Scientist: The starting design is a 73-residue minibinder against a family 29 glycosyltransferase from Roseobacteraceae, possibly a single domain of it.

The target sequence is: MTWLSQIIFSCRKALQGDQYLAHLSLSEDALHALLEGKTVAIVGNARSLETQNYGAEIDAHDIVIRLNNAPIIAADSHGRRTDWMAVAKHISKQTLQTRNPDLLLWMPAHRKRLDWRMVNYSKFYLNSPERNDELKAKLGASSSVGCKTIDLIRRTNAAKVTLYGFDFFASLSLSGNRTADQVPHNFSAEKEMVENLIARDTRFSLRT

The starting binder is: RRYTEEEQRQIDREYLIDDLGLIGHREEVERILRAADEAAAGDAGLSPAEREARRAARIDDIAEQLVELLLNR

Modelled complex:
Amino acid sequence: MTWLSQIIFSCRKALQGDQYLAHLSLSEDALHALLEGKTVAIVGNARSLETQNYGAEIDAHDIVIRLNNAPIIAADSHGRRTDWMAVAKHISKQTLQTRNPDLLLWMPAHRKRLDWRMVNYSKFYLNSPERNDELKAKLGASSSVGCKTIDLIRRTNAAKVTLYGFDFFASLSLSGNRTADQVPHNFSAEKEMVENLIARDTRFSLRT
Amino acid sequence: RRYTEEEQRQIDREYLIDDLGLIGHREEVERILRAADEAAAGDAGLSPAEREARRAARIDDIAEQLVELLLNR
Repeated sequence: MTWLSQIIFSCRKALQGDQYLAHLSLSEDALHALLEGKTVAIVGNARSLETQNYGAEIDAHDIVIRLNNAPIIAADSHGRRTDWMAVAKHISKQTLQTRNPDLLLWMPAHRKRLDWRMVNYSKFYLNSPERNDELKAKLGASSSVGCKTIDLIRRTNAAKVTLYGFDFFASLSLSGNRTADQVPHNFSAEKEMVENLIARDTRFSLRT
Repeated sequence: RRYTEEEQRQIDREYLIDDLGLIGHREEVERILRAADEAAAGDAGLSPAEREARRAARIDDIAEQLVELLLNR
């Protein structure tokens, strides 16, 4: 990537906003087509995953989605694959190269630190700000990247969706070393939403 | 929370400054962007195709000015 390309990207982002960014994104229909009939693992950042042997199970899915820069501690616990990255913050060049995702999903409504390297690394998806508003209204607070990703996949025709590494504030985030009290999310409401989803939609399960 | 058009424009300008590491040059960046906004006001009578061409040219001009600013660090 050249620094001129980054400057042009940053100018277009600032002056044209989402009109520009939407042209760089897959459409919602294209995203849904990629997920049609697929098995999906969504892997969060709960520390408890480190002590569990789900790695092979995670890697057996058609699509493995990882959140932000959550550590992949070991193949036995976390698997080896990253097919998609769903992110709410800047991801370094090293992390992109190490994970080598086929699709990067930008989940939040803000565009802070979204740069050309991230958008141009592979395929890119820009999540709808309107969906984020709806989710915020349901939860009474800004939703986590995990919750946003679950809500996106729920709306598709994925065949099976398995959640790994979700404990909804029972442990510190490995990537940020923050306690639940230090984040702006309502994890109790998110837990309830996910529990209700699993109860109503047989495609979804949570491995603990 | 949704932002007004002006609030969103200000947010986008802050992102630009942060993205390029130009906090120490904020006034210069804001002057460049303000001049482009003022020039865009003159587009009102143009066809959609002409307006888009002028918009694209202004973005290129802004990028060139920011390149000059970055090279002088």

How does it sit?

Colleague: Mostly against the target's N-terminal helix. From binder helix 1, D12, L16 and L20 cover target I7, S10 and A14, D19 forms a salt bridge with target K13, and Y15 reaches the target loop at R111 and K112. From binder helix 3, R55 and I59 meet target R12, L15 and Q16, while V67, L70 and L71 cover target W3 and I7. All structures and binding outcomes here come from a predictive model, not from measurement.

Scientist: Call the best design so far the reference. Binder Y15 rests on target R111 and K112. Does Y15E leave affinity intact?

Colleague: Yes, predicted affinity is about the same, and the reference stays. Glutamate finds no lasting contact despite the positive charges nearby, which suggests the ring contributes little in this design.

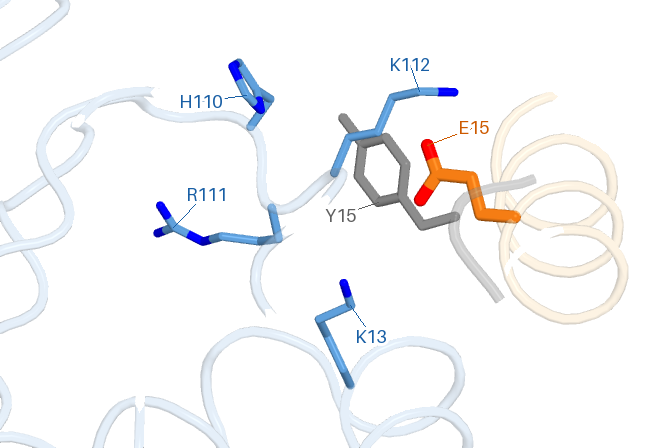
Y15E is shown with the old side chain gray, the new one orange, and target K13, H110, R111 and K112 blue. In every panel, a dashed line is a polar contact in that particular model; the text counts only contacts that most of the models share.

Scientist: Binder L16 lies against target S10 and A14. With L16S, would you call the result a stronger or weaker binder?

Colleague: Weaker, by prediction, and the binder can no longer be placed reliably. Serine is probably too short and polar to replace leucine against those small target side chains.

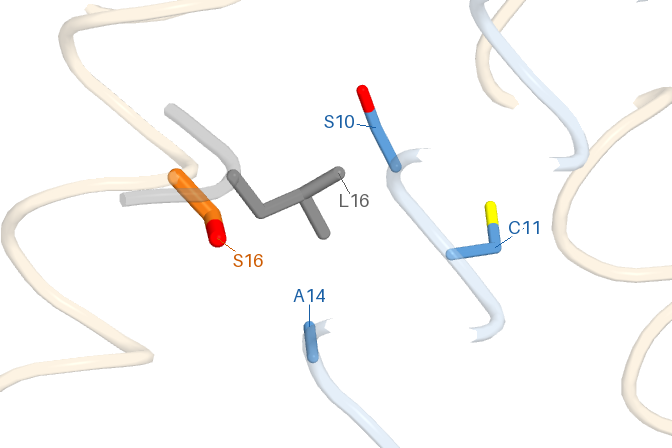
L16S is overlaid on the reference pose beside target S10, C11 and A14.

Scientist: Binder Q8 has no stable target contact. What does Q8N do to the strength of the complex?

Colleague: It is predicted to weaken it, leaving the pose uncertain. Contacts don't explain this, though asparagine's lower helix propensity might.

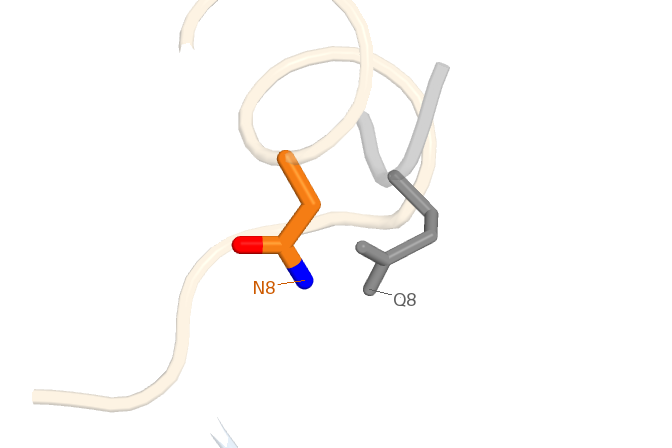
Q8N is shown with no target residue near enough to draw.

Scientist: Binder D12 touches target A14, and binder L71 touches target W3. Does affinity survive D12V+L71V?

Colleague: No, predicted affinity drops, and no dependable pose emerges. Valine is a mediocre helix former with less reach than leucine, but either change could be responsible.

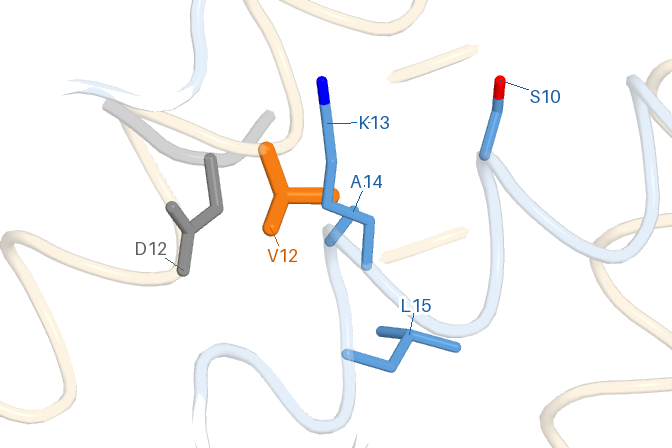
D12V is overlaid on the reference pose near target S10, K13, A14 and L15.

Scientist: Binder L70 sits against target I7. Would L70I give a stronger or weaker binder?

Colleague: Stronger in the prediction, so L70I enters the reference. Isoleucine meets the same target I7. Its different branching may fit that hydrophobic neighbour better, though the contacts show no difference.

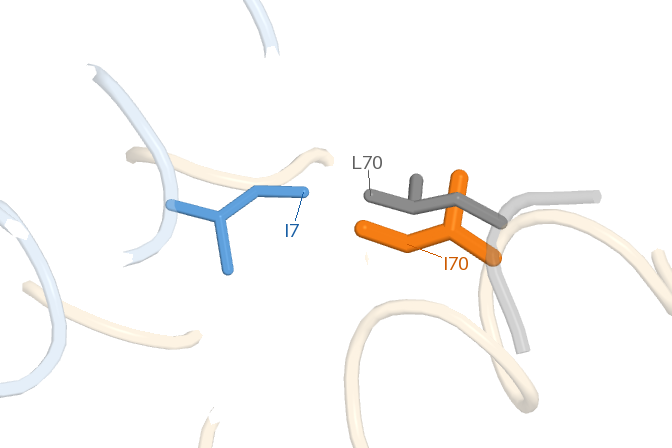
L70I appears beside target I7.

Scientist: Binder L33, in helix 2, leans on target L15. What does L33Y do to the complex?

Colleague: It greatly weakens predicted binding, and the placement becomes unreliable. A rigid, bulky ring may be hard to accommodate where leucine fits.

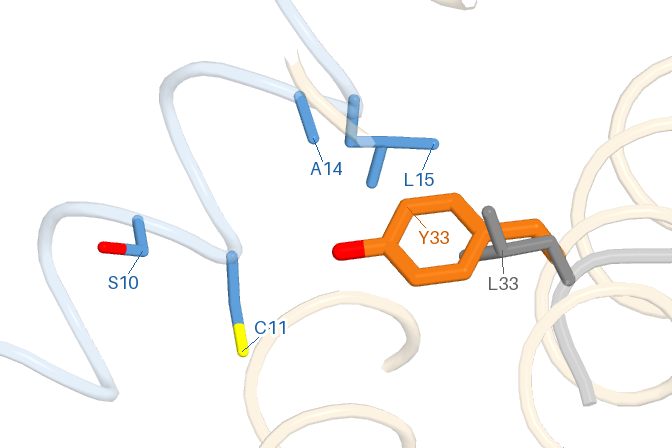
L33Y appears with target S10, C11, A14 and L15.

Scientist: Binder R55 lies along target Q16. Does R55S leave affinity intact?

Colleague: No, computed affinity falls, with no trustworthy pose. Arginine's long side chain probably supplies packing surface that serine cannot.

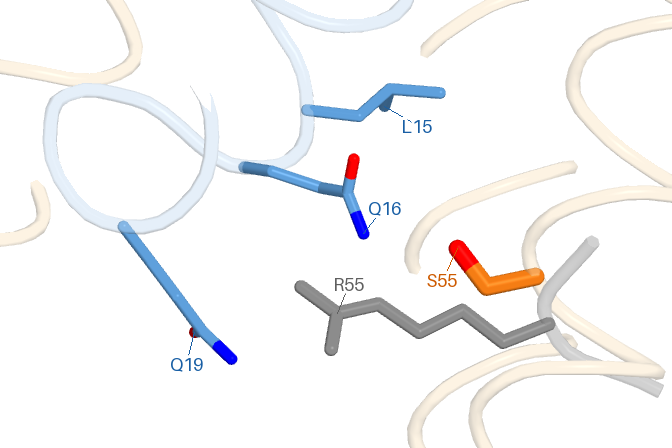
R55S is shown near target L15, Q16 and Q19.

Scientist: Binder D60, in helix 3, only grazes target R12. Is the binder stronger or weaker with D60L?

Colleague: Stronger, as modelled, and the change is kept. Leucine itself just brushes target I8, but other contacts shift. Binder A36 meets target L15, binder E52 forms a salt bridge with target R12, and binder I59 trades target Q16 for C11, while binder I62 leaves target L15. The benefit may come from this resettling more than from leucine's own contact.

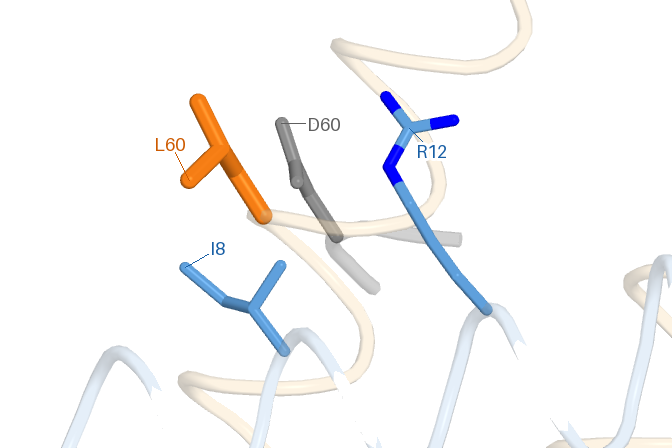
D60L appears with target I8 and R12.

Scientist: Back at binder L33, against target L15, what does L33F do to the strength of the complex?

Colleague: It weakens it in the prediction. Phenylalanine touches target C11, A14 and L15, binder R2 gains a salt bridge with target E130, and binder R9 reaches target A14 and L15. Broader contact need not mean better fit, and the ring may crowd this spot.

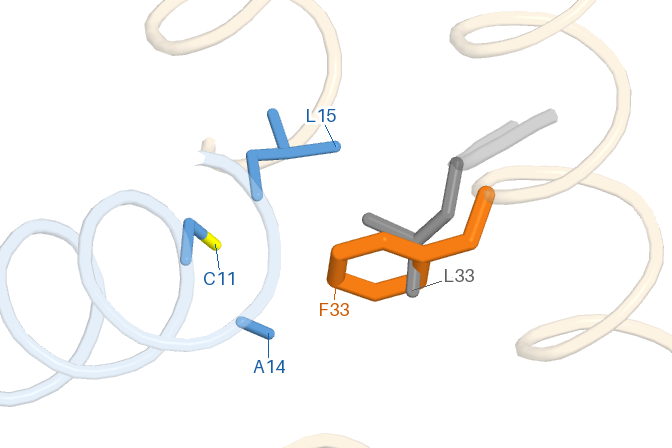
L33F is shown against target C11, A14 and L15.

Scientist: Binder D12 touches target A14, and binder I59 sits among target I8, C11 and R12. Does affinity hold with D12E+I59Y?

Colleague: No, predicted affinity falls sharply, and the binder adopts a different pose. Its E12 hydrogen-bonds to target W3 and lies against W3 and L4, while its Y59 meets target W3, Q6 and I7. Tyrosine may be too large for the original site, but the two changes aren't separated.

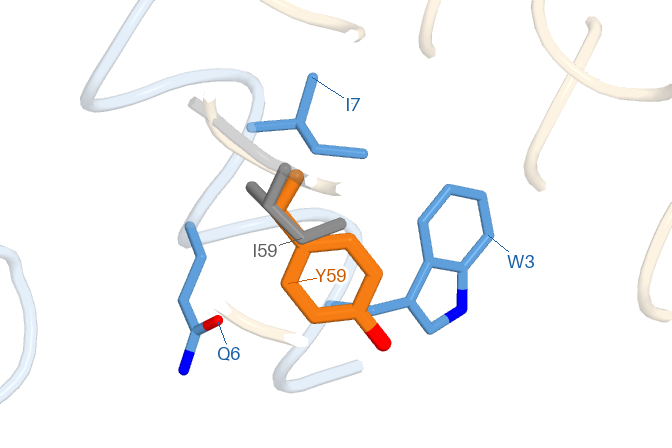
I59Y appears with target W3, Q6 and I7, with the old binder overlaid on the new pose.

Scientist: Binder D12 still touches target A14, and binder L66, in helix 3, touches target I7. Would you call D12Y+L66I stronger or weaker?

Colleague: Much stronger, by prediction, and both changes join the reference. Binder Y12 nestles among target K13, G17, D18, L21, R111 and K112, hydrogen-bonding to D18, while binder I66 stays on target I7. Binder R2 gains a salt bridge with target E130 and contact with D133, and binder R13 hydrogen-bonds to the backbone of target A14. Binder E52 loses its salt bridge, and binder I59 leaves target C11. The ring spanning target helix and loop looks important, but this trial alone cannot divide the credit.

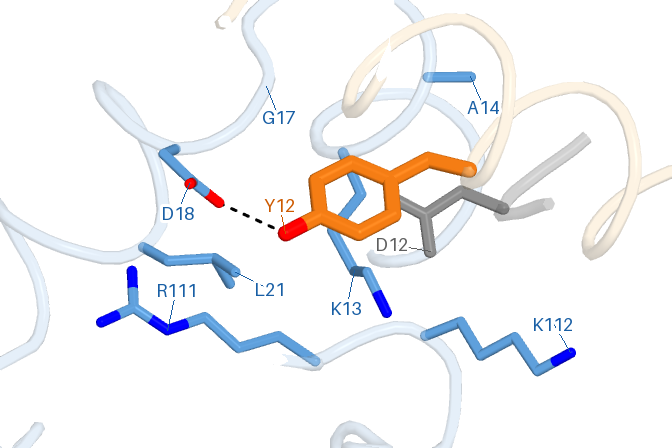
D12Y is shown among target K13, A14, G17, D18, L21, R111 and K112.

Scientist: Binder Y3 lies in a loop, without a consistent target partner. What does Y3P do to the complex?

Colleague: It is predicted to strengthen it, so Y3P is carried forward. Proline has no consistent partner either, so contacts give no explanation. It might stiffen the loop beside binder R2.

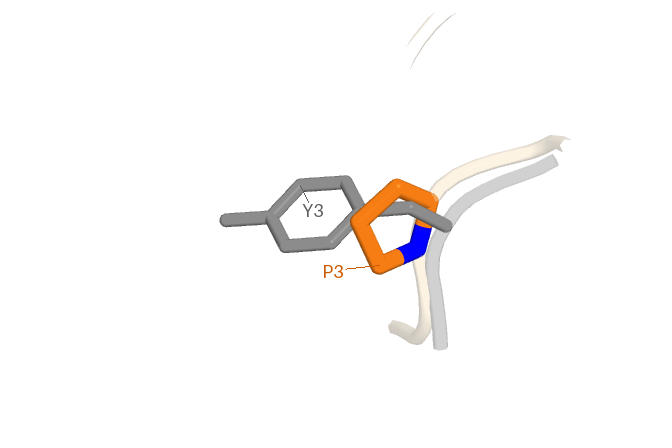
Y3P is shown with no target residue within drawing range.

Scientist: Binder Q8 now skims target D18 and A109, and binder L33 remains on target L15. Does Q8T+L33Y preserve affinity?

Colleague: No, computed affinity drops steeply, and the pose is uncertain. The earlier aromatic changes make L33Y a suspect, though threonine could also unsettle helix 1.

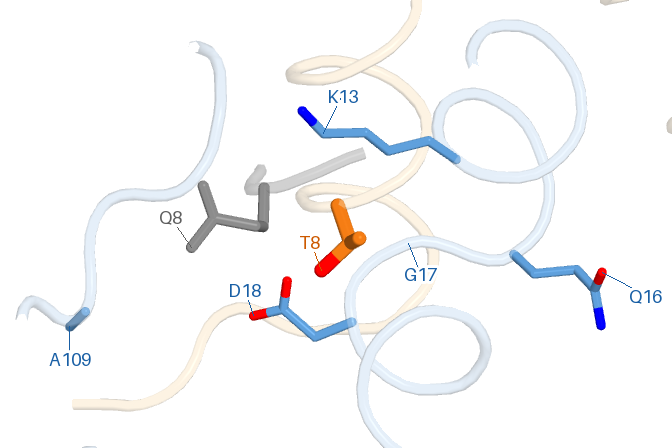
Q8T is overlaid on the reference pose near target K13, Q16, G17, D18 and A109.

Scientist: And L33Y alone on this reference, replacing the leucine against target L15: stronger or weaker?

Colleague: Weaker in the prediction, though less severely, which suggests Q8T adds harm in the pair. Tyrosine hydrogen-bonds to the backbone of target C11 and touches A14 and L15. Binder Q8 gains hydrogen bonds to target D18, but binder R9 loses target G17, and binder I11 and Y12 lose target K112. The ring may nudge helix 1 away from the target loop.

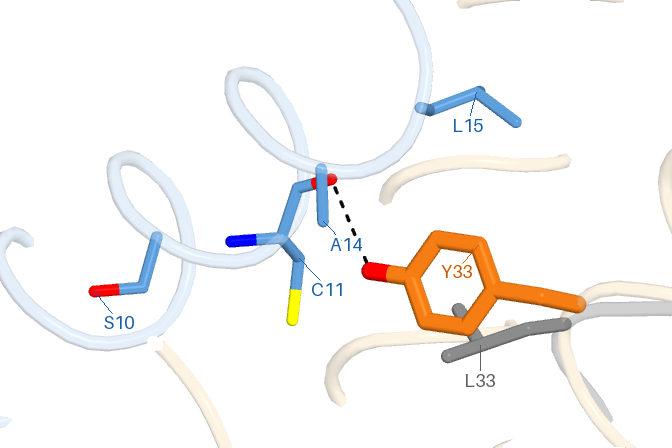
L33Y is shown beside target S10, C11, A14 and L15.

Scientist: Binder A35, in helix 2, makes no regular target contact. What does A35E do to the strength of the complex?

Colleague: It weakens the modelled complex greatly, leaving no reliable placement. Interface contacts don't account for that. A larger, charged side chain might disturb the binder's own fold.

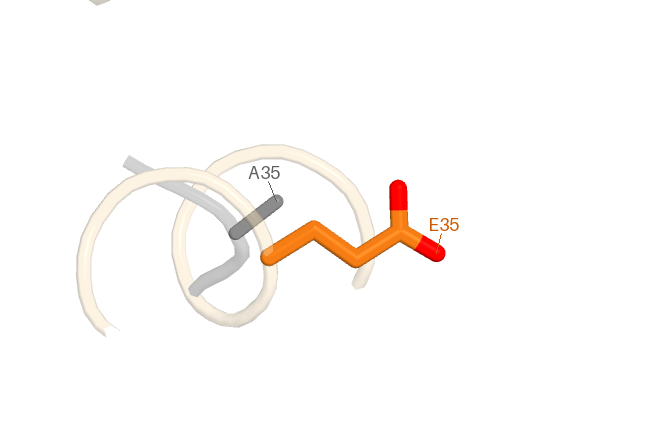
A35E is overlaid on the reference pose, with no target residue close enough to show.

Scientist: Binder Y12 spans target K13, G17, D18, L21, R111 and K112. Does the reversion Y12D leave affinity intact?

Colleague: No, predicted affinity is far lower. Aspartate touches only target A14. Binder Y15 picks up target R111 and binder L16 picks up target A14, but binder R2 loses target P129 and binder R9 loses target Q16 and G17. Since binder I66 remains, this isolates the tyrosine's value. Aspartate lacks the ring's reach and may be repelled by target D18.

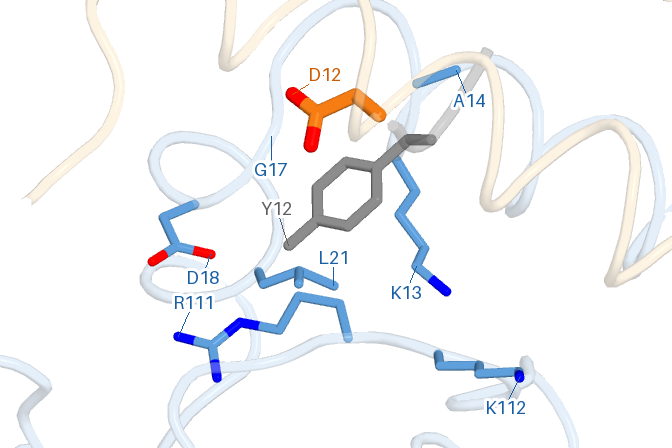
Y12D appears among target K13, A14, G17, D18, L21, R111 and K112.

Scientist: Binder E52, in helix 3, now has only fleeting contact with target R12. Would E52A make a stronger or weaker binder?

Colleague: Much weaker, as computed, with no settled pose. So faint a contact hardly explains the size of the loss, although charge attraction to target R12 could matter without a persistent salt bridge.

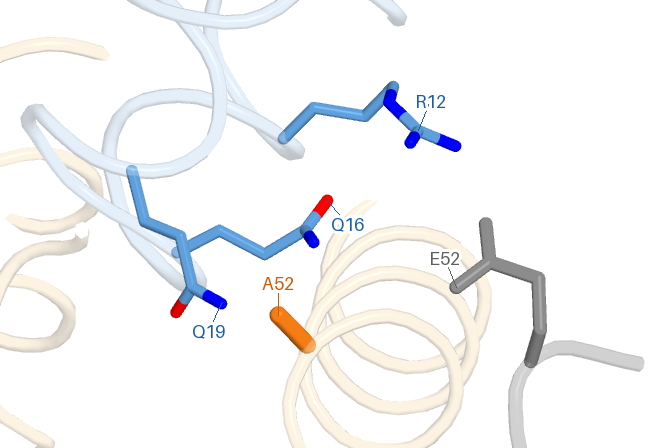
E52A is overlaid on the reference pose beside target R12, Q16 and Q19.

Scientist: Neither binder I23, in a loop, nor binder A40, in helix 2, holds a target contact. What does I23Q+A40V do to the complex?

Colleague: It is predicted to weaken it greatly, and the docking becomes uncertain. Contacts offer no reason. Either change might alter how the binder's helices fit together.

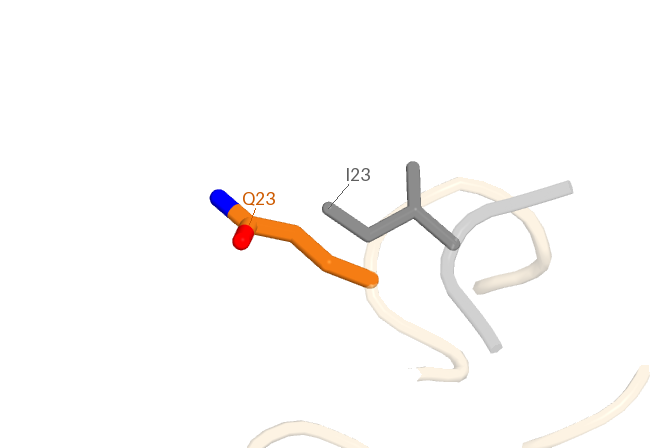
I23Q is overlaid on the reference pose, with no target residue near enough to include.

Scientist: Which design comes out best overall?

Colleague: The one carrying Y3P+D12Y+D60L+L66I+L70I. It is predicted to bind far better than the start, with a confidently modelled interface.

Its sequence is: RRPTEEEQRQIYREYLIDDLGLIGHREEVERILRAADEAAAGDAGLSPAEREARRAARILDIAEQIVELILNR

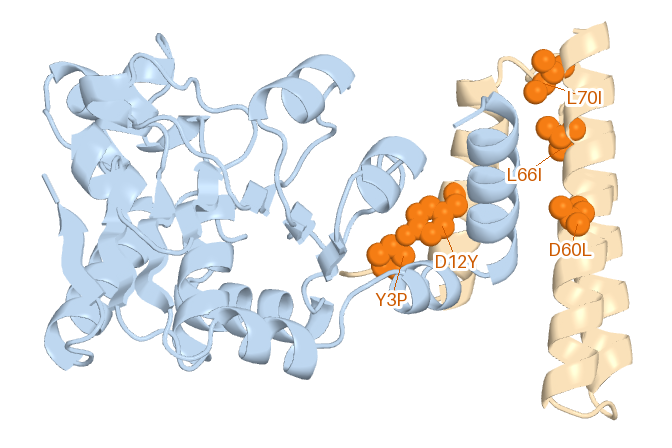
The final complex shows the target in pale blue and the binder in pale orange, with side chains that differ from the start as orange spheres.

Scientist: So what does this target want from a binder?

Colleague: The predictions favor tyrosine at binder position 12, lying between the target's N-terminal helix and its R111 and K112 loop, with a hydrogen bond to target D18. They also favor aliphatic cover along that helix: binder V67 on target W3, binder I66 and I70 on target I7, binder L16 on target S10 and C11, and binder L33, A36 and I62 around target L15.

At the edges, the favored design uses long charged side chains, with binder R2 pairing with target E130 and D133, binder R9 and R13 along target A14 to G17, binder R55 on target Q16, and binder E52 near target R12. Proline at binder position 3 and leucine at 60 help despite little or no direct contact.

The predictions argue against aromatic rings at binder position 33, aspartate at 12, and trimming 16, 52 or 55 to a small residue. They also disfavor Q8N, A35E and I23Q+A40V, so a position without a target contact is not automatically free to change.